Student: The target is a HEAT repeat domain-containing protein from the Terrabacteria group: MDEKTMQRFEPLEGKDKALQMEAFLELKSEADKKVDWAYDMWDELVLWLTDKDNHRRSRGAQLLAGLAAHSDPEDRILDDFSALWQVTKDEKTVTARHSLQAIWKVALGGDEQRKLLLSHLEDRFKDDMQKHHTLVRYDIIVGLRELYIRTGDEGIKDAALSLIELEEDSKYKKKYRAAWK
The starting minibinder is: SAKERRKARFEYYLDLLQLPSPEEILEIAEELVDMYMDDRSPEEREDIIAAIVKAWGNATDPNDPEARAFMIAFLVEFLGLTEEEAREVVDLQ

Folding the sequences together gives this model.
């Protein structure tokens, strides 16, 4: 791991909470672009997905989702997708929401990534017995909108609109529709 | 710039506050404080939790003066903005 990459990640392990947040948000923004350090950190970020510290699980999931979009030419995310997906179901609601709100970026990495993610999101949306299912549905719908904006893929739009129609509660259905405006 | 960094923090936390029920917002507020403010006293943490819940309860109507005031208080207490900075953020919406 080169010195520049170590300097990017060092503040995450420090004691200054403001510096931690600033460093993370900068890393998150960088991860959304093509970067040359993705594979230097990849294995450690995968280990974070199962760390006892939910902060690391959240950061690992959000960074890996971003890196998968434009910095994963070997398609390594396909091997690690199951671990990433589990963070979207984390016991800590903040960690689960952070990861679910980020995971749409995986679909930017290729056709296989897109098919894999969409099938998981559709199955997850249909599970109305899960904890916080209306939040899960909302985060899925917003993520699909972001994906549609980035790709222009009409199949994604059709899928999202079909999923919205499965919601029986008119209040939540209206909120999901508004996210697609 | 410092303004851009503060805006990024605001947006990051705002995404977590979208759509929760009253019970869910309390759970989220407690988790946020445990995650990001574990260096604060127990009394400060309780005050911040209460501020998040109040800001959430009033954020659904941007034309309501009380909603604006609670959003400003949320930005000051939770994100450490000055009152002037918080007003700028609210006015950019």
């Amino acid at each position: 791991m080169d010195e520049k990459t170590m300097q990017r990640f060092e503040p995450l392990e420090g004691k200054d909470k403001a510096l931690q947040m600033e460093a993370f948000l900068e890393l998150k923004s960088e991860a959304d672009k093509k970067v040359d350090w993705a594979y230097d950190m990849w294995d450690e970020l995968v280990l974070w997905l199962t760390d006892k510290d939910n902060h690391r699980r959240s950061r690992g999931a959000q960074l890996l989702a971003g890196l998968a979009a434009h910095s994963d030419p070997e398609d390594r995310i396909l091997d690690d997708f199951s671990a990433l997906w589990q963070v979207t179901k984390d016991e800590k609601t903040v960690t689960a929401r952070h990861s679910l709100q980020a995971i749409w970026k995986v679909a930017l990495g290729g056709d296989e990534q897109r098919k894999l993610l969409l099938s998981h999101l559709e199955d997850r949306f249909k599970d109305d017995m899960q904890k916080h299912h209306t939040l899960v549905r909302y985060d899925i719908i917003v993520g699909l909108r972001e994906l549609y904006i980035r790709t222009g893929d009409e199949g994604i739009k059709d899928a999202a609109l079909s999923l919205i129609e499965l919601e029986e509660d008119s209040k939540y259905k209206k909120k999901y529709r508004a996210a697609w405006k | 710039s410092a303004k851009e960094r503060r805006k990024a923090r605001f947006e990051y936390y705002l995404d977590l506050l979208q759509l929760p029920s009253p019970e869910e917002i309390l759970e989220i507020a407690e988790e946020l404080v445990d995650m990001y403010m574990d260096d604060r006293s127990p009394e400060e943490r309780e005050d911040i939790i209460a501020a998040i819940v109040k800001a959430w309860g009033n954020a659904t109507d941007p034309n309501d003066p009380e909603a604006r005031a609670f959003m400003i208080a949320f930005l000051v207490e939770f994100l450490g903005l000055t009152e002037e900075e918080a007003r700028e953020v609210v006015d950019l919406q």
All structures and binding outcomes here are computed, not measured.

What happens on changing binder aspartate 15 to serine?

Tutor: Asp15 hydrogen-bonds to target Gln101 through the backbone. Computed binding stays about level, so the start remains the baseline. Serine adds hydrogen bonds to target His98 and Gln101, without evident benefit.

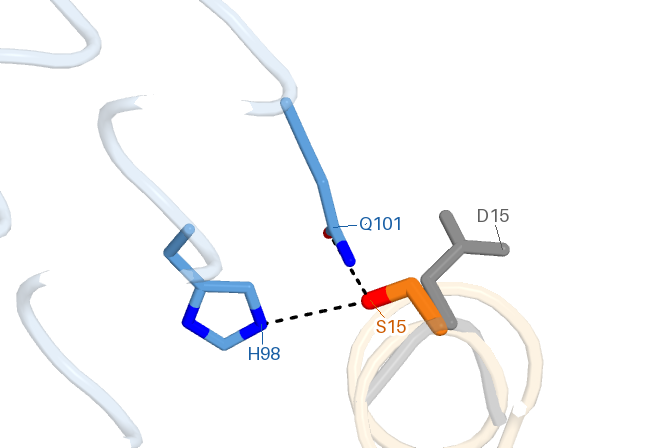
Aspartate 15 to serine beside target His98 and Gln101, with the old side chain gray, the new orange and the target blue. The close-ups each come from a single predicted structure, whose polar contacts are dashed; the text counts only contacts that most of the models share.

Student: What about leucine 16 to tyrosine, leucine 19 to valine and glutamate 31 to leucine?

Tutor: Leu16 contacts target Val94, Arg97 and His98; Leu19 contacts target Tyr138, Tyr172 and Lys175; Glu31 hydrogen-bonds to the target backbone at Thr93 and Val94. The calculation strongly disfavors this mutant and finds no reliable pose. Leucine cannot make glutamate's hydrogen bonds, though any of the three substitutions could be responsible.

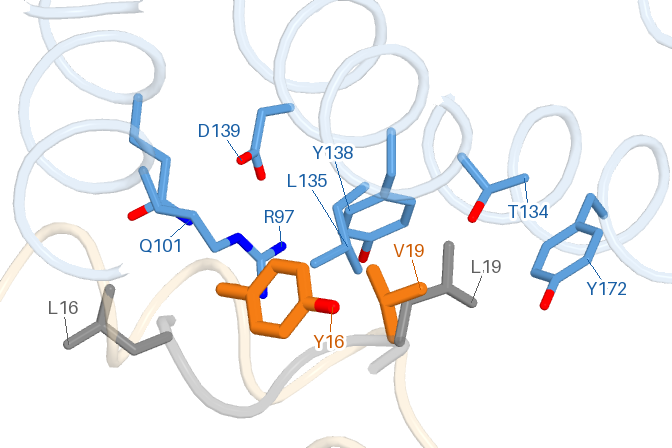
Leucine 19 to valine and leucine 16 to tyrosine, overlaid on the baseline pose near target Arg97 and Tyr138.

Student: And glutamine 18 to tryptophan, glutamate 31 to tyrosine and methionine 35 to arginine?

Tutor: Gln18 touches target Arg97 and Tyr138, Glu31 holds the target backbone, and Met35 meets target His55. Computed binding drops sharply. The binder's placement becomes uncertain, perhaps because bulkier side chains crowd the interface.

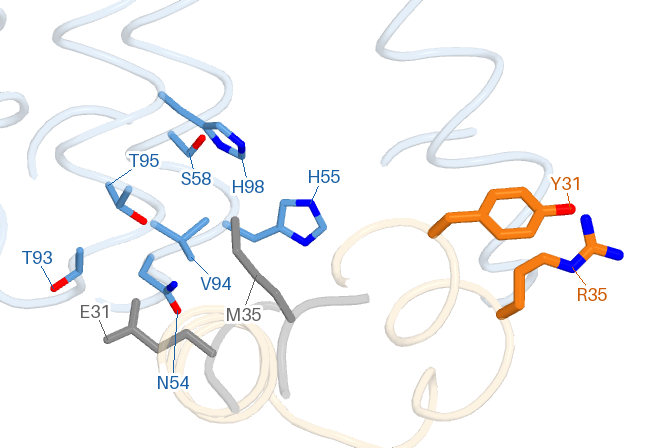
Methionine 35 to arginine and glutamate 31 to tyrosine, overlaid near target His55, Thr93 and Val94.

Student: How does glutamate 27 to glutamine fare?

Tutor: Glu27, on helix 2, forms a salt bridge with target Lys131 and hydrogen bonds with target Thr93 and His132. The mutant badly underperforms in silico. An amide may suit this spot poorly, but without a trustworthy pose the cause is unclear.

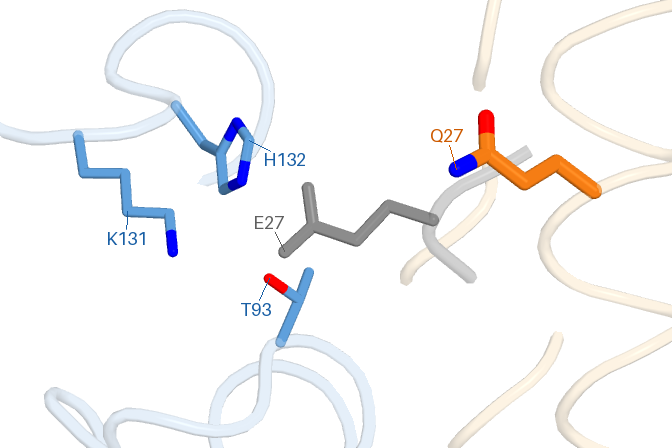
Glutamate 27 to glutamine, overlaid near target Thr93, Lys131 and His132.

Student: What about its neighbor, isoleucine 28 to tyrosine?

Tutor: Ile28 rests against target Thr93. This substitution is expected to hurt greatly. No dependable complex emerges; the aromatic ring may be too large for the space.

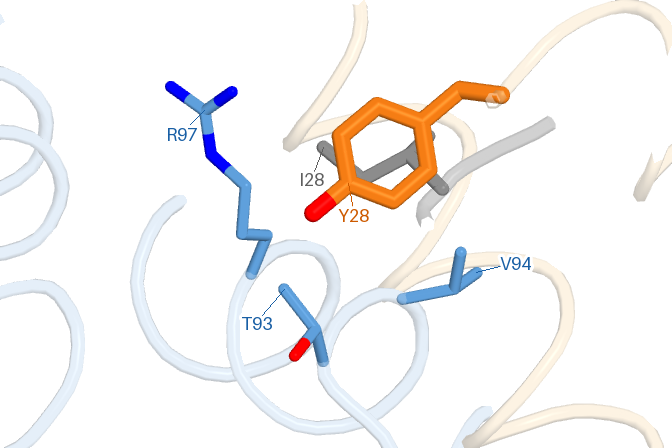
Isoleucine 28 to tyrosine, overlaid near target Thr93, Val94 and Arg97.

Student: And glutamate 27 to asparagine?

Tutor: This again replaces the partner of target Thr93, Lys131 and His132. Computed binding goes down, though less than with glutamine. The pose is unresolved, and a poorly suited amide remains a possible reason.

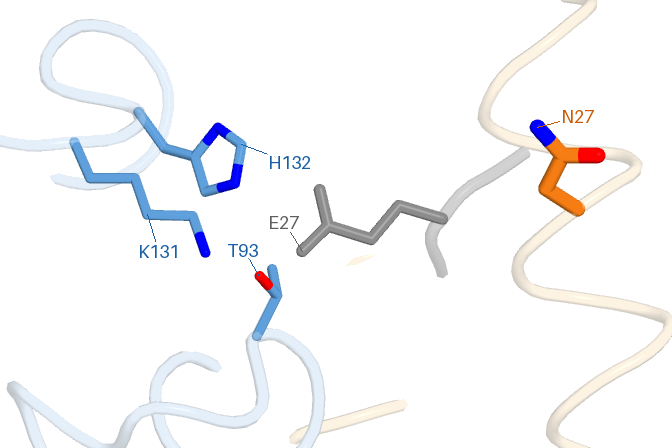
Glutamate 27 to asparagine, overlaid near target Thr93, Lys131 and His132.

Student: What comes of arginine 5 to tryptophan, leucine 16 to asparagine and tyrosine 36 to histidine?

Tutor: Arg5 pairs with target Glu22, Leu16 lies against target Val94, and Tyr36 touches target Met21, His55 and His98. The combination is heavily disfavored by the calculation, with no clear placement. Losing a salt bridge and nonpolar packing could both contribute.

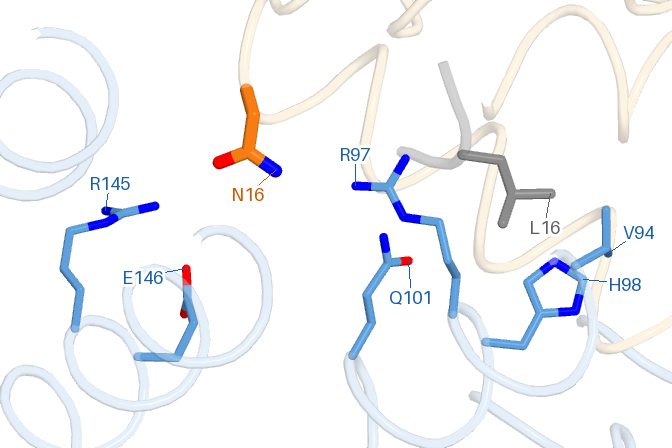
Leucine 16 to asparagine, overlaid near target Val94, Arg97 and His98.

Student: What about aspartate 15 to serine, phenylalanine 78 to tyrosine and leucine 92 to alanine?

Tutor: Asp15 contacts target Gln101, while Phe78 and Leu92, on helices 4 and 5, make no lasting target contact. Computed binding rises greatly, and this becomes the baseline. Ser15 again bonds to target His98 and Gln101, and binder Met35 and Asp39 gain contacts with target Asn54 and Lys17, respectively. Tyr78 and Ala92 stay off the interface, yet serine alone was neutral, so one or both probably matter, perhaps through the fold.

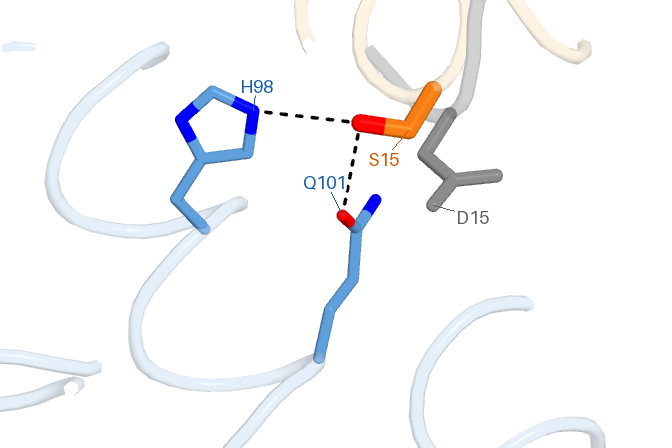
Aspartate 15 to serine beside target His98 and Gln101.

Student: And arginine 5 to glutamate, glutamate 31 to threonine and threonine 60 to valine?

Tutor: Arg5 touches target Glu22, Glu31 holds target Thr93 and Val94, and Thr60 grazes target Lys175. This mutant falls far below the baseline in silico, with no reliable pose. Glu5 might repel target Glu22, and Thr31 may be too short to reach the target backbone.

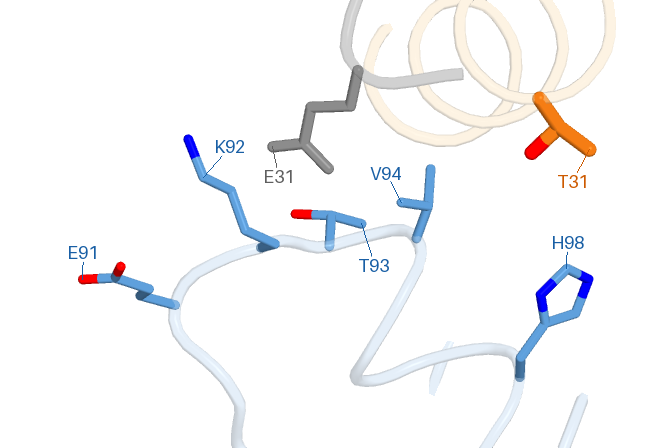
Glutamate 31 to threonine, overlaid near target Lys92, Thr93 and Val94.

Student: How about aspartate 38 to tryptophan?

Tutor: Asp38, in a loop, forms a salt bridge with target Lys17. The calculation strongly disfavors the substitution. Tryptophan finds no steady partner, and although binder Arg40 now reaches Lys17, that apparently cannot replace the charge pair.

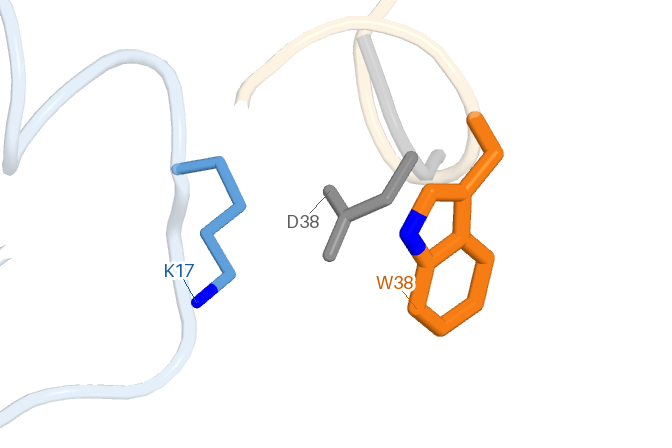
Aspartate 38 to tryptophan beside target Lys17.

Student: What does glutamate 11 to arginine do?

Tutor: Glu11, on helix 1, has no stable target contact. The substitution is expected to help and joins the baseline. Arg11 has no such contact either, and binder Leu16 loses its packing against target Arg97, so the contacts don't explain the gain.

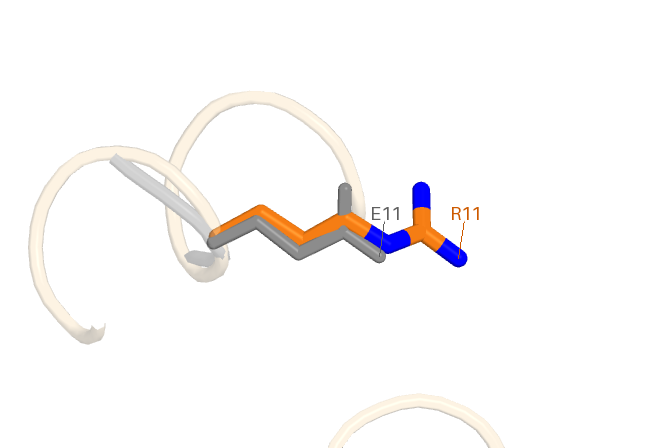
Glutamate 11 to arginine, with no target residue close enough to draw.

Student: And glutamate 31 to tryptophan?

Tutor: Glu31 lies against target Lys92 and bonds to the backbone of target Thr93 and Val94. Computed binding falls steeply, leaving no credible pose. This single substitution suggests that the site needs a carboxylate accepting backbone hydrogen bonds, or cannot fit a large ring.

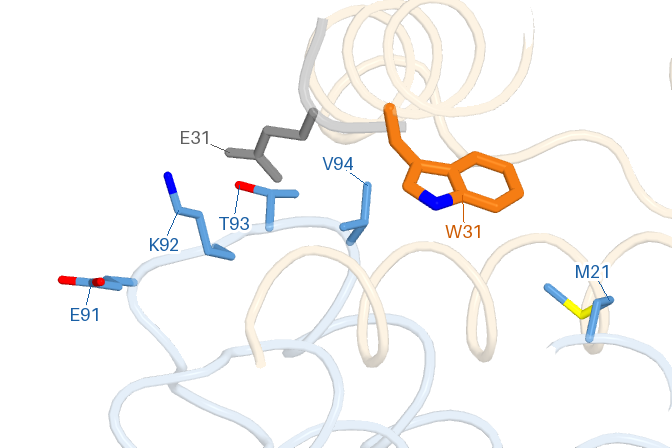
Glutamate 31 to tryptophan, overlaid near target Lys92, Thr93 and Val94.

Student: What about leucine 16 to threonine, isoleucine 28 to glutamine and glutamate 31 to methionine?

Tutor: Together, the original residues cover target Thr93, Val94 and their surroundings. The mutant underperforms severely in silico and cannot be placed with confidence. It plausibly sacrifices both nonpolar packing and hydrogen bonds.

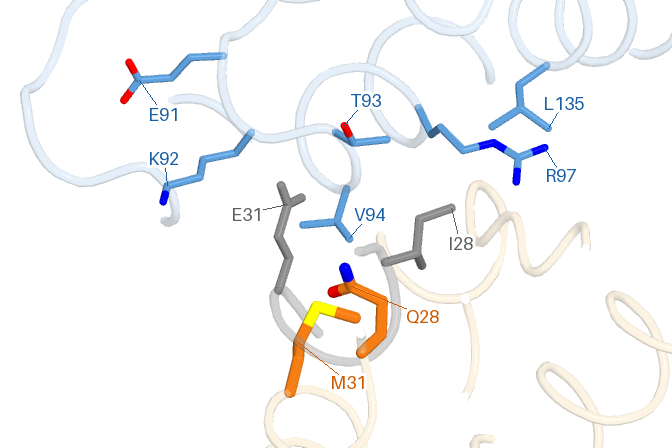
Glutamate 31 to methionine and isoleucine 28 to glutamine, overlaid near target Thr93 and Val94.

Student: And phenylalanine 70 to leucine?

Tutor: Phe70 sits on helix 4, off the interface. The calculation is about indifferent, so the baseline keeps phenylalanine. Leucine doesn't engage the target either, which may be why.

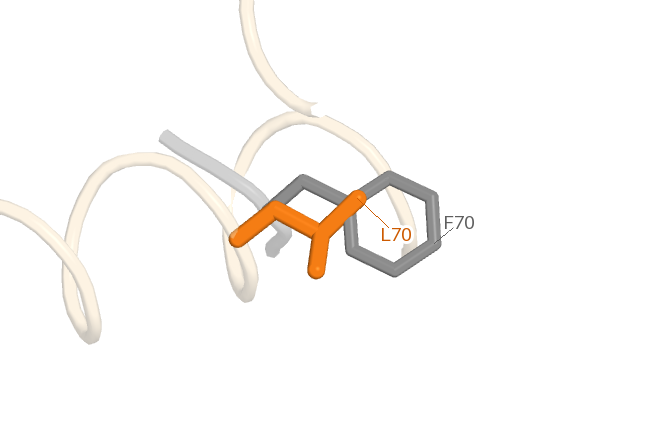
Phenylalanine 70 to leucine, with no target residue close enough to draw.

Student: How does methionine 35 to glutamine fare?

Tutor: Met35 packs against target Asn54 and His55, with a backbone hydrogen bond to the latter. The substitution is expected to hurt considerably. Glutamine keeps the His55 contacts and hydrogen-bonds to Asn54, so the contacts show no obvious loss. Methionine's nonpolar surface may be worth more than that bond.

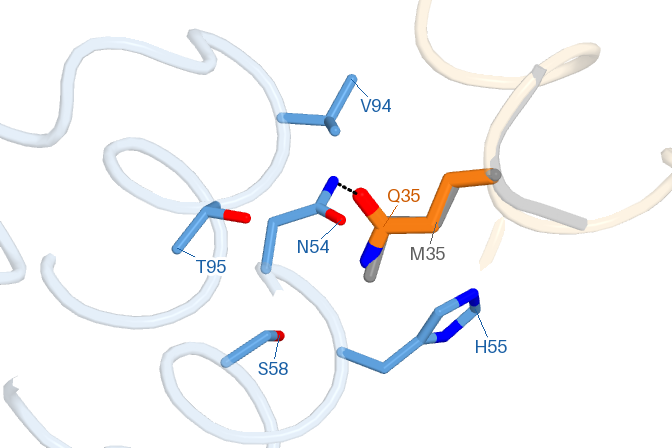
Methionine 35 to glutamine beside target Asn54 and His55.

Student: What about phenylalanine 10 to alanine?

Tutor: Phe10, on helix 1, makes no persistent target contact. The calculation favors this mutant, which becomes the baseline. Alanine adds no contact, so the effect is presumably indirect.

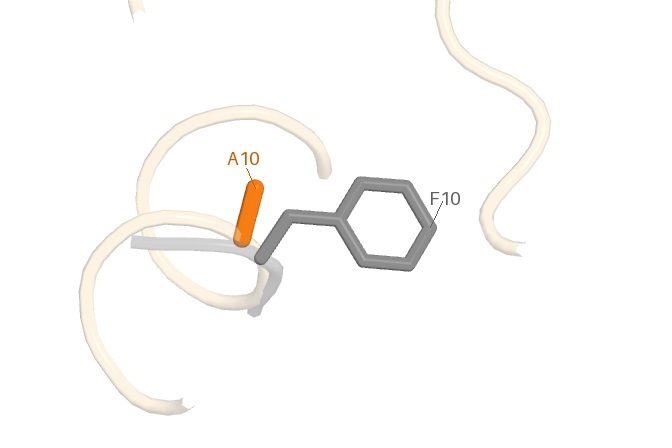
Phenylalanine 10 to alanine, with no target residue close enough to draw.

Student: And glutamate 27 to glycine?

Tutor: Glu27 still engages target Thr93, Lys131 and His132. Computed binding hardly moves, and the baseline stands. Glycine loses those contacts, so they appear dispensable here. The earlier amides may have carried their own penalty, or the starting design may have been less tolerant.

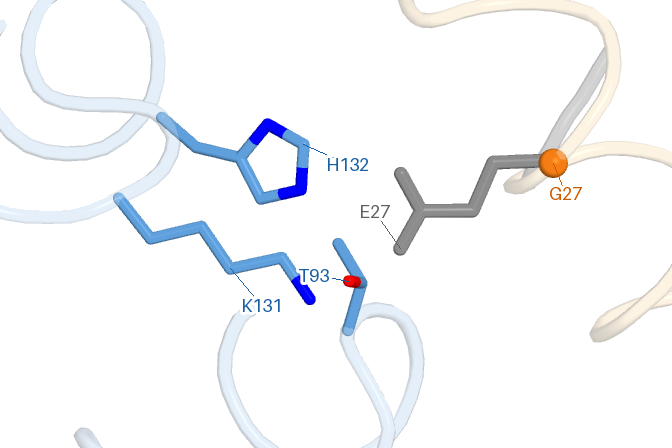
Glutamate 27 to glycine beside target Thr93, Lys131 and His132.

Student: What about tyrosine 12 to threonine, tyrosine 13 to leucine and threonine 60 to tyrosine?

Tutor: Tyr12 nestles against target Met21, Phe24 and Leu25 and hydrogen-bonds to target Gln62 and His98. Tyr13 touches target Met21, and Thr60 brushes target Lys175. Computed binding goes far down. Thr12 and Tyr60 only skim the target, Leu13 loses contact, and binder Ser15 loses its bond to His98. Removing Tyr12 is a likely cause, though it isn't isolated.

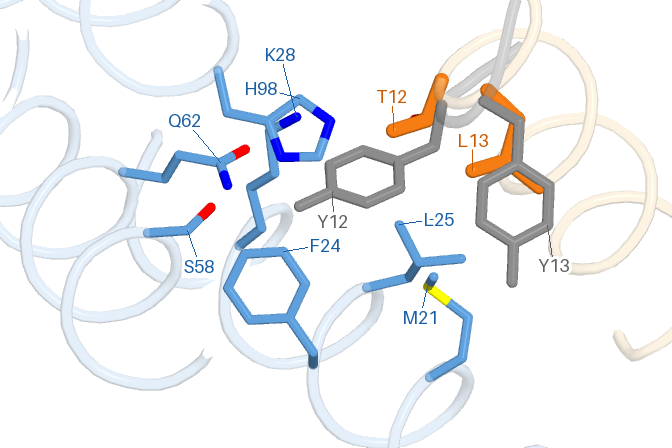
Tyrosine 12 to threonine and tyrosine 13 to leucine beside target Met21, Leu25, Gln62 and His98.

Student: Which design is best overall?

Tutor: The one combining phenylalanine 10 to alanine, glutamate 11 to arginine, aspartate 15 to serine, phenylalanine 78 to tyrosine and leucine 92 to alanine. It far outperforms the start in silico, with a confidently predicted interface: SAKERRKARARYYLSLLQLPSPEEILEIAEELVDMYMDDRSPEEREDIIAAIVKAWGNATDPNDPEARAFMIAFLVEYLGLTEEEAREVVDAQ

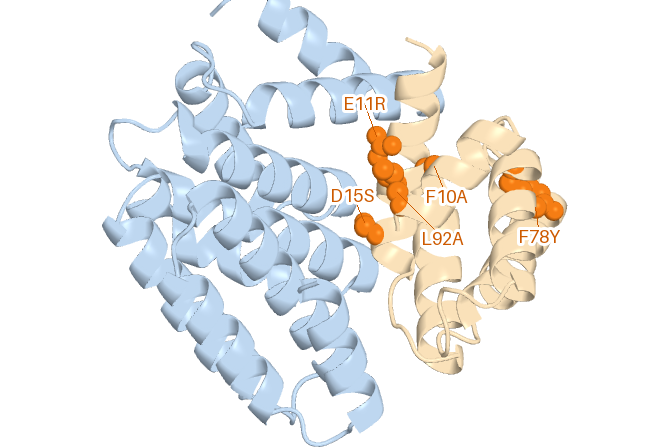
The final complex, with the target pale blue, the binder pale orange and side chains that differ from the start as orange spheres.

Student: So what does this target want from a binder?

Tutor: The predictions favor glutamate at binder position 31 against the backbone of target Thr93 and Val94, with a compact nonpolar residue at 28. They also favor methionine at 35 against target Asn54 and His55, and an acid at 38 for target Lys17. Tyrosine at 12 and leucines at 16 and 19 look important too, though that evidence comes from combined substitutions.

At binder position 27, glycine is tolerated in the best design, whereas amides are disfavored in the start. The calculations argue against bulky aromatics at 28, 31 and 38, and against trading packing at 35 for a hydrogen bond. Positions outside the interface also deserve attention, since every predicted gain includes a substitution there.